# Side-chain changes in a nanobody against a Nudix hydrolase

## The covered surface

The nanobody covered a largely acidic surface on a Nudix hydrolase domain-containing protein from the Parcubacteria group, formed by a glutamate-rich helix and the neighbouring strands and loops. All structures and outcomes described here were computed for the binding interface, and none was measured.

Target sequence: MTEHKKSSAVVIFNDRGELALQLRAVHDDSFPSHWDFAAGGGIDEGEEEKQSAEREVHEELGVEVDAQFITRKHYTYQAWKPGVTRETDLWIYKVQHNGPFAPDLGEVEKIQFFGPEEIKKMMESGTKFHPEFVLTWNDGIVAKALE

Starting nanobody sequence: QVQLQESGGGLVQAGGSLTLSCAVSGLTSSRYLLGWFRQAPGKEREFVAAIYRISSITYYTDSVKGRFTISRDNAKNTVFLQMNSLKPEDTAVYYCAAIRRRRGGFSLDELGVDYWGQGTQVTVSS

Here is the predicted structure of the unmutated complex.
């Protein structure tokens, strides 16, 4: 079974070139306790992609931002639900922000800045990341956004 | 503690207008839409209208489009439903609702609602 979604994702960098990552809540019905982009979610009916990205940052992290478009990717991965393949059109944005954030603890367990080398080591050690983040990382999109 | 308090209900002639208000307190998460449901006698509670807390996007059930307008005043934590061209079929108890906006979306049915008001009666006479 294949689910099709349109989503936004936001990469947040501070002035030291570190990424903000969120840890998804333990009770999330999709990829609980996985590290993920700083913010993101489904694009609602009647919503523009940039508006969705900025809304998700505000809802999940409590800050207002002006998100800058990076790219659109089409990704396919196994959904958290058994037997479901997810195909997503992902609009990826970047934001520069040093924090602090006010995370919505109902969906975001915590948010933390990591250096890119630390993220690489986390992935190599088996730390769990949302598949969309892994795919985006492996495509070099985060590295290019840092430039 | 989250509280939703409706006001503005009453008796009105068909073709008339009413404005409902809902004062919201204790709702600290921006992860909600605010809206209105209604329950006519002998029927299930049905969705009427909703608005985001942090954007201007609105949703309406088909039977009220063009006649009802939802709006909000964030400074006063209040949401409004302007009801124009009222019909006897609009007679119902109207409930203010806080609809949970999850990362993957939300539902405009009773299952999507985390918090309800106590309801205010609207009666439209012919």
């Amino acid at each position: 079974m294949t689910e099709h979604k349109k989503s936004s994702a936001v990469v947040i960098f501070n002035d030291r070139g570190e990424l903000a990552l969120q840890l998804r809540a333990v009770h999330d019905d999709s990829f609980p306790s996985h590290w993920d982009f700083a913010a993101g979610g489904g694009i609602d009916e009647g919503e523009e992609e940039k508006q969705s990205a900025e809304r998700e940052v505000h809802e999940e992290l409590g800050v207002e931002v002006d998100a800058q478009f990076i790219t659109r990717k089409h990704y396919t991965y196994q959904a958290w639900k058994p037997g479901v393949t997810r195909e997503t059109d992902l609009w990826i944005y970047k934001v520069q922000h040093n924090g602090p954030f006010a995370p919505d603890l109902g969906e975001v367990e915590k948010i933390q800045f990591f250096g890119p080398e630390e993220i690489k080591k986390m992935m190599e050690s088996g730390t769990k990341f949302h598949p969309e983040f892994v795919l985006t990382w492996n495509d070099g999109i985060v590295a290019k956004a840092l430039e | 503690q989250v509280q939703l308090q409706e006001s503005g209900g009453g008796l009105v002639q068909a073709g008339g207008s009413l404005t409902l208000s809902c004062a919201v307190s204790g709702l600290t998460s921006s992860r909600y839409l605010l809206g209105w449901f209604r329950q006519a006698p002998g029927k299930e509670r049905e969705f009427v209208a909703a608005i985001y807390r942090i954007s201007s996007i609105t949703y309406y059930t088909d039977s009220v489009k063009g006649r009802f307008t939802i709006s909000r005043d964030n400074a006063k934590n209040t949401v409004f439903l302007q009801m124009n061209s009222l019909k006897p079929e609009d007679t119902a108890v109207y409930y203010c609702a806080a609809i949970r906006r999850r990362r993957g979306g939300f539902s405009l049915d009773e299952l999507g609602v985390d918090y309800w008001g106590q309801g205010t009666q609207v009666t439209v006479s012919s």

Residues are numbered sequentially along each chain, not by an antibody scheme. In the starting binder, Arg31 of CDR1 formed salt bridges with target Glu56, Glu59, Glu60 and Glu107. CDR2 lay against the helix and the loop spanning target Asp44 to Glu47, while Arg101 and Arg103 of CDR3 paired with target carboxylates. Each round changed the best design so far, called the parent.

## The helix and the loop before it

In round 1, S30N+S55G+I57N made the binder superior to the parent in predicted binding. Binder Asn30 packed against target Glu59, which serine had only grazed. Asn57 exchanged isoleucine's packing on target Glu47 and Gln51 for a hydrogen bond to the Gly46 backbone, and Gly55 made no lasting contact. An amide plausibly suited this polar loop, although no single change could be credited. All three were carried forward.

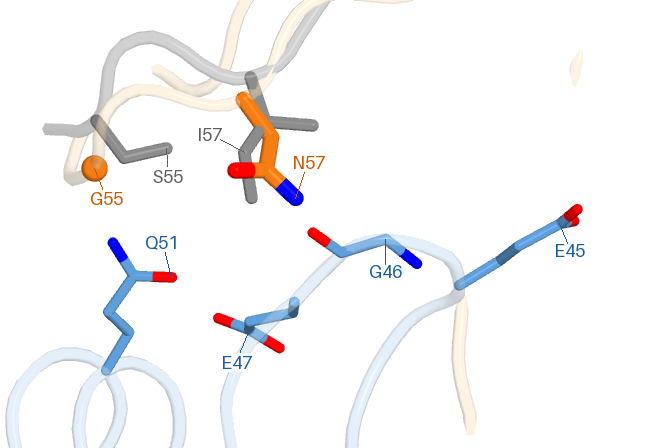
I57N and S55G are shown near target Glu45, Gly46, Glu47 and Gln51, with old side chains gray, new ones orange and target residues blue. The close-ups each come from a single predicted structure, whose polar contacts are dashed; a bond that most other predictions lack is treated as absent in the text.

The round 2 variant, N30Q+Y59P+G105T, was expected to bind far more weakly than the parent. It could not be placed reliably on the target, so its contacts were unknown. Proline could not have kept the side-chain hydrogen bond from binder Tyr59 to the target Glu45 backbone, but the other changes may also have mattered.

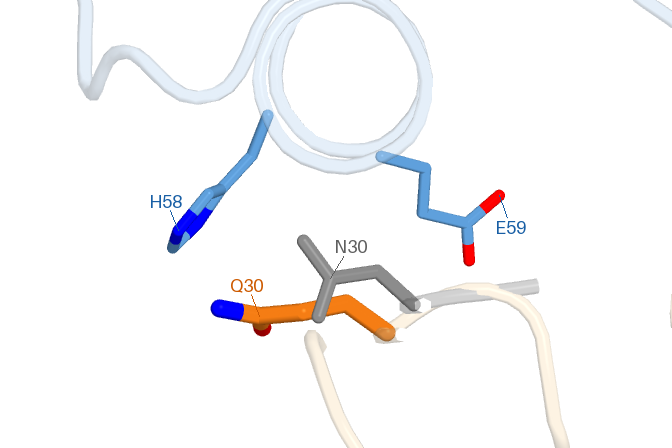
N30Q is shown beside target His58 and Glu59.

Round 3 built N57L+R101S+F106L from the parent and gave the weaker predicted binder. Binder Arg101 had formed salt bridges with target Asp44 and Glu56 and a hydrogen bond to the Gly42 backbone, whereas the short, neutral serine bonded only to Glu59. Leu57 traded the bond to target Gly46 for packing against Glu47, and Leu106 scarcely reached Asp44. Losing a positive charge among acids was a plausible cause.

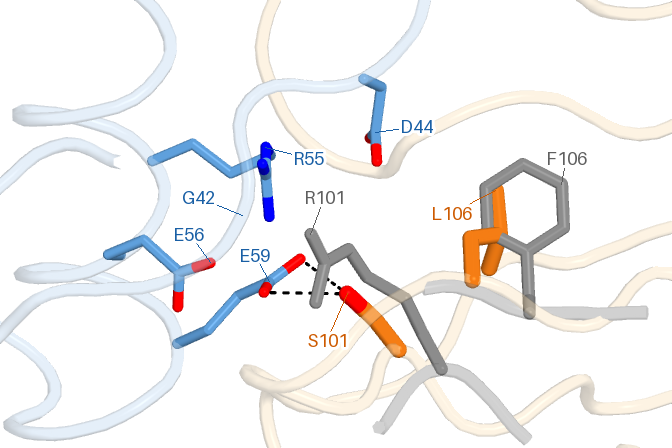
R101S and F106L are shown with target Gly42, Asp44, Arg55, Glu56 and Glu59.

## CDR3 between the strands and the helix

Round 4 assessed G104D, which was modelled to bind more strongly than the parent. Binder Gly104 had only brushed target Lys5, while the aspartate packed against it and formed a salt bridge. Pairing with this basic residue on an otherwise acidic surface probably explained the gain, and the variant became the parent.

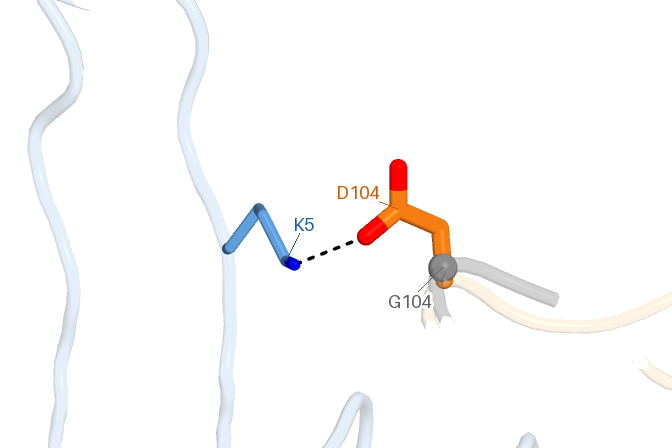
G104D is shown beside target Lys5.

Given R101K in round 5, the binder was predicted to bind far worse. Lysine paired with target Glu59 but lost arginine's links to Gly42, Asp44 and Glu56. Binder Asn57 and Tyr59 also lost their hydrogen bonds to the target loop, and Arg31 its salt bridge to Glu107. Charge alone seemed insufficient, perhaps because arginine's broad guanidinium group can span more partners than an amine.

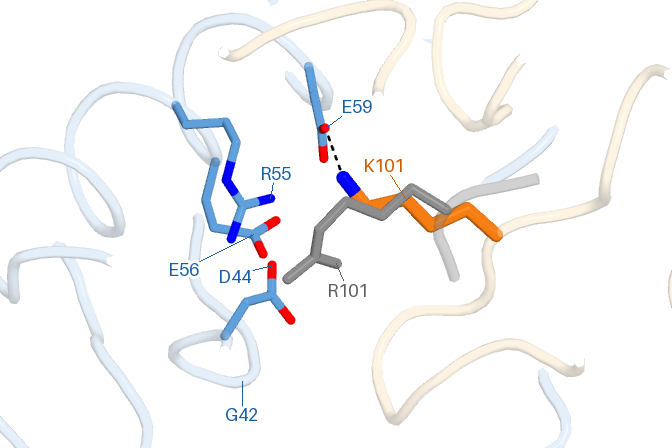
R101K is shown among target Gly42, Asp44, Arg55, Glu56 and Glu59.

Introducing N30H+R101Q in round 6 sharply lowered predicted binding. No dependable complex emerged from which to read new contacts. Glutamine removed the charge behind the salt bridges of binder Arg101, in keeping with the earlier losses there, although histidine's effect beside target Glu59 could not be separated.

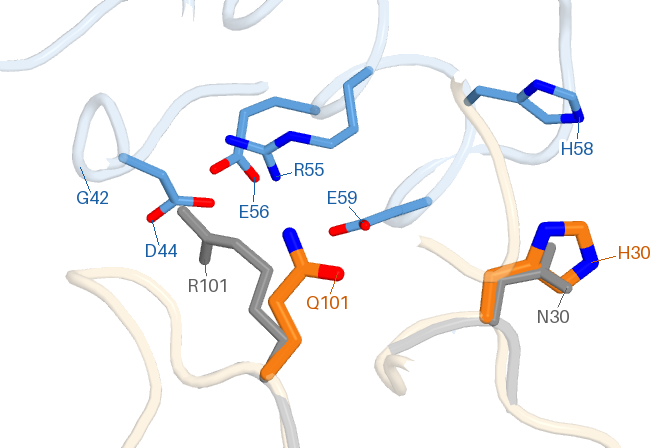
R101Q and N30H are laid onto the earlier design's pose, near target Asp44, Glu56, His58 and Glu59.

## CDR1 and CDR2 along the helix

In round 7, S29Y+I54Y left the binder inferior to the parent in modelled binding. Binder Ser29 had hydrogen-bonded to target Asp104, whereas Tyr29 rested against that residue and Gly106. Tyr54 kept isoleucine's contact with target His58 but not with Glu59. The rings may have fitted less well than the smaller side chains, despite a new bond from binder Asn30 to the target Glu59 backbone.

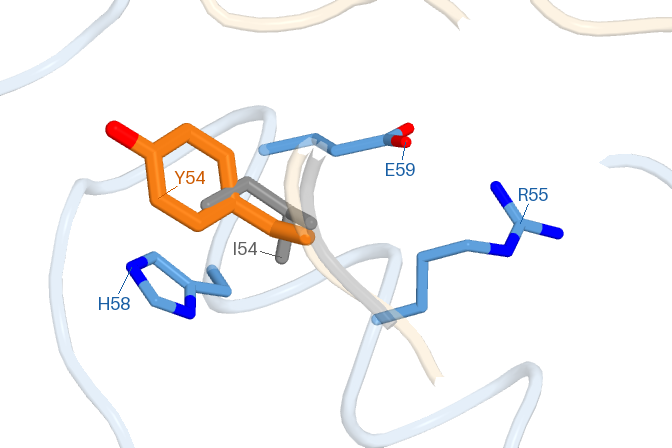
I54Y is shown with target Arg55, His58 and Glu59.

The Y52R+I54V+E110L variant of round 8 was expected to bind more weakly than the parent. Binder Tyr52 had hydrogen-bonded to target Asp44 and lain against Arg55. Arginine formed salt bridges with target Asp44 and Glu59, but also brought another positive charge close to Arg55, which may have offset them. Val54 retained the helix contacts, and position 110 had no steady contact before or after.

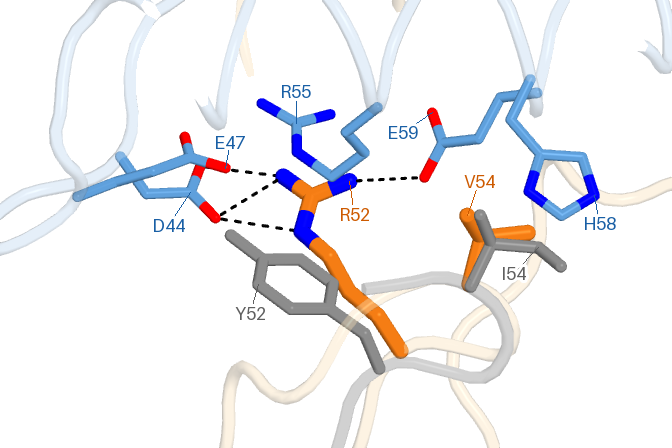
Y52R and I54V are shown with target Asp44, Glu47, Arg55, His58 and Glu59.

Built from the same parent in round 9, Y52L+R103W was by far the weaker predicted binder. Its placement on the target was uncertain. In the parent, binder Arg103 had formed salt bridges with target Asp28 and Glu60 and hydrogen bonds with Gln22 and the Glu107 backbone. A bulky, neutral tryptophan was unlikely to reproduce this network, and Leu52 lacked tyrosine's hydroxyl.

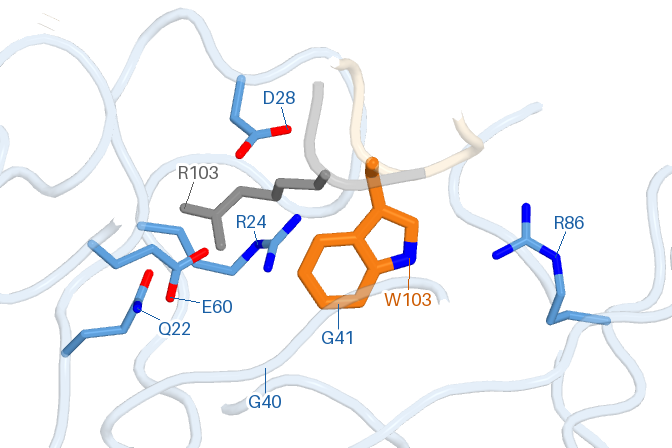
R103W is shown among target Gln22, Arg24, Asp28, Glu60 and Arg86.

Round 10 assessed N30L+F106L, which was computed to bind far more strongly than the parent. Binder Leu30 extended asparagine's packing on target Glu59 to His58, while Leu106 kept phenylalanine's contact with Asp44. Elsewhere, binder Tyr52 gained a hydrogen bond to target Glu47, Ile54 settled against Arg55, and Arg101 left Gly42 and Glu56 to lean on Glu59. Better nonpolar coverage of the helix was a plausible reason, but neither leucine was tested alone. Both were carried forward.

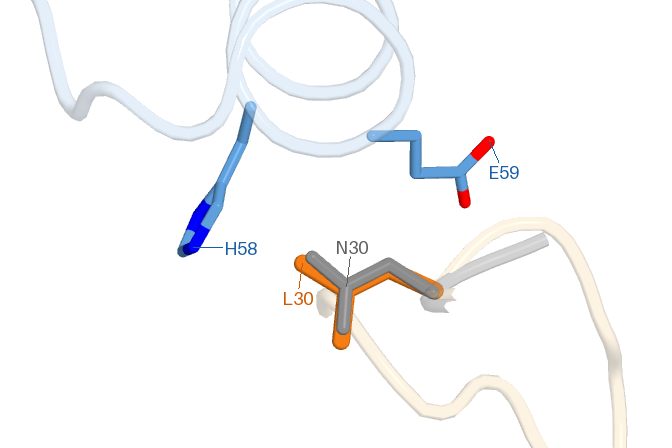
N30L is shown against target His58 and Glu59.

## The polar contacts of CDR2 and CDR3

With Y52H+D104G in round 11, the binder was predicted to bind far worse than its new parent. Binder His52 kept the hydrogen bond to target Asp44 but lost the bond to Glu47 and tyrosine's packing. In this parent, binder Asp104 had paired with target Arg86 and bonded through its own backbone to Lys5, whereas glycine only skimmed Lys5 and Gly42. Undoing the round 4 change probably accounted for part of the loss.

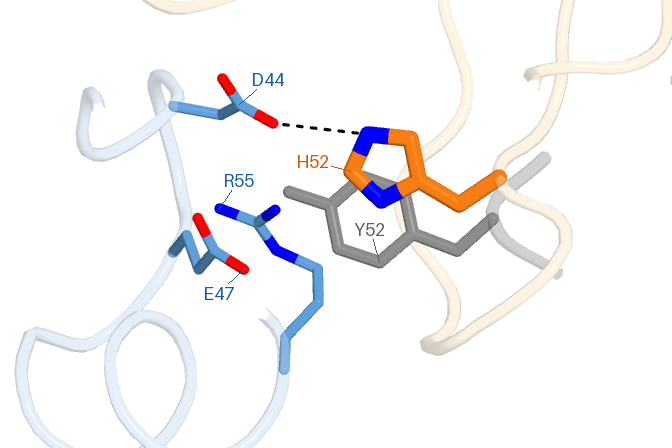
Y52H is shown with target Asp44, Glu47 and Arg55.

Introducing Y52W+R101Y+R103G in round 12 greatly reduced predicted binding. The variant had no trustworthy bound arrangement. Removing binder Arg101 and Arg103 took away charged partners of target Asp28, Asp44, Glu59 and Glu60, a likely cost that could not be separated from that of the larger ring at position 52.

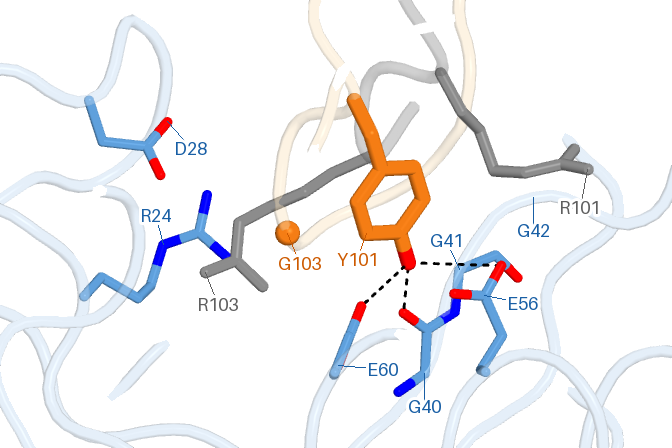
R101Y and R103G are shown with target Arg24, Asp28, Gly42, Glu56 and Glu60.

In round 13, G105R made the binder inferior to the parent in predicted binding. Binder Gly105 had made no steady contact, and arginine only grazed target Lys5, itself positive. Binder Arg101 regained target Gly42 and Glu56, but Tyr52 lost Glu47 and Ile54 lost Arg55. The cost may therefore have come indirectly, through a shift in the interface.

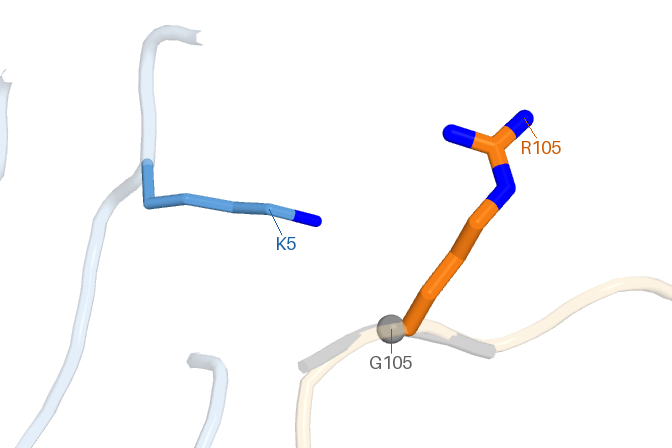
G105R is shown near target Lys5.

The round 14 variant, R101H+R103K, was expected to bind less tightly than the parent. Binder His101 replaced the salt bridges to target Asp44 and Glu59 with hydrogen bonds and also bonded to Arg55. Lys103 kept target Gln22 and Glu60 but lost Asp28 and Glu107, and binder Asp104 lost its pairing with Arg86. Both replacements appeared to reproduce only part of arginine's role.

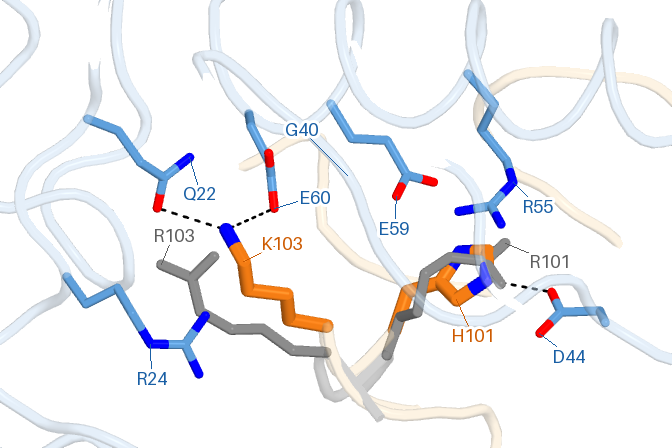
R103K and R101H are shown with target Gln22, Arg24, Asp44, Arg55, Glu59 and Glu60.

## The rim of the interface

Round 15 built I54R+G105L from the parent and gave a much weaker predicted binder. Binder Arg54 still touched target His58 and reached Glu64 for a salt bridge, but gave up isoleucine's packing on Arg55 and Glu59. Leu105 found no steady partner, while Tyr52 and Asn57 lost their bonds to target Glu47 and Gly46. The new ion pair apparently did not compensate.

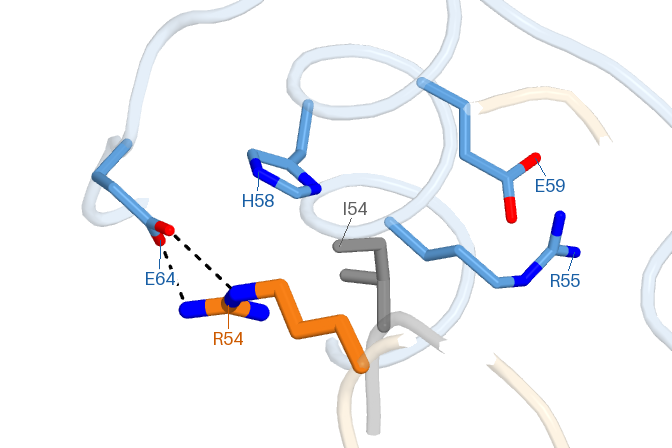
I54R is shown with target Arg55, His58, Glu59 and Glu64.

Round 16 assessed S29E, which was modelled to bind far less strongly than the parent. Binder Ser29 had hydrogen-bonded to target Asp104, which glutamate hardly touched, plausibly because the carboxylates repelled each other. Binder Leu30 also lost target Glu59. As in rounds 13 and 15, binder Tyr52 lost target Glu47 while Arg101 returned to Gly42 and Glu56, suggesting that the round 10 arrangement was easily disturbed.

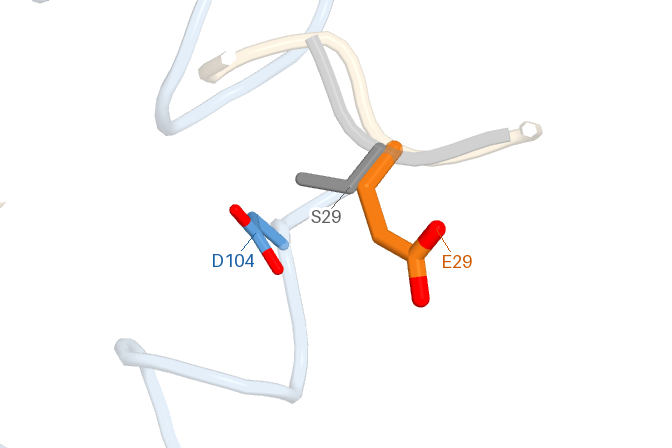
S29E is shown beside target Asp104.

## The complete interface

The best design came from round 10 and was predicted, with a confidently modelled interface, to bind far better than the starting nanobody. Relative to the start, it carried S30L+S55G+I57N+G104D+F106L.

Final nanobody sequence: QVQLQESGGGLVQAGGSLTLSCAVSGLTSLRYLLGWFRQAPGKEREFVAAIYRIGSNTYYTDSVKGRFTISRDNAKNTVFLQMNSLKPEDTAVYYCAAIRRRRDGLSLDELGVDYWGQGTQVTVSS

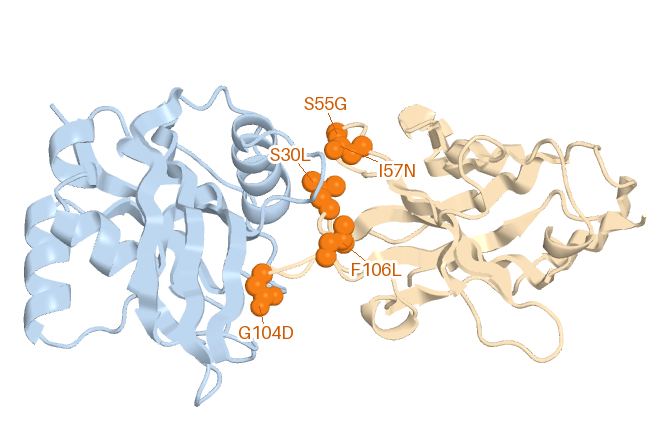
The whole final complex is shown with the target pale blue, the binder pale orange and side chains that differ from the start as orange spheres.

The predictions favored arginines at binder positions 101 and 103 to engage the target's carboxylates, alongside Arg31, which was never varied. They also favored aspartate at binder position 104, near target Lys5 and Arg86, the only gain traced to a single change. Aliphatic side chains at binder positions 30 and 54 covered the helix, and Leu106 rested on target Asp44. The target's loops took hydrogen bonds from neutral polar binder residues: Ser29, Tyr52, Asn57 and Tyr59.

The predictions disfavored lysine at binder position 101, glutamate at 29 and arginine at 105, each tested alone. Combined changes argued, less directly, against replacing binder Tyr52 or Arg103, placing a bulky or charged residue at 54, or putting proline at 59.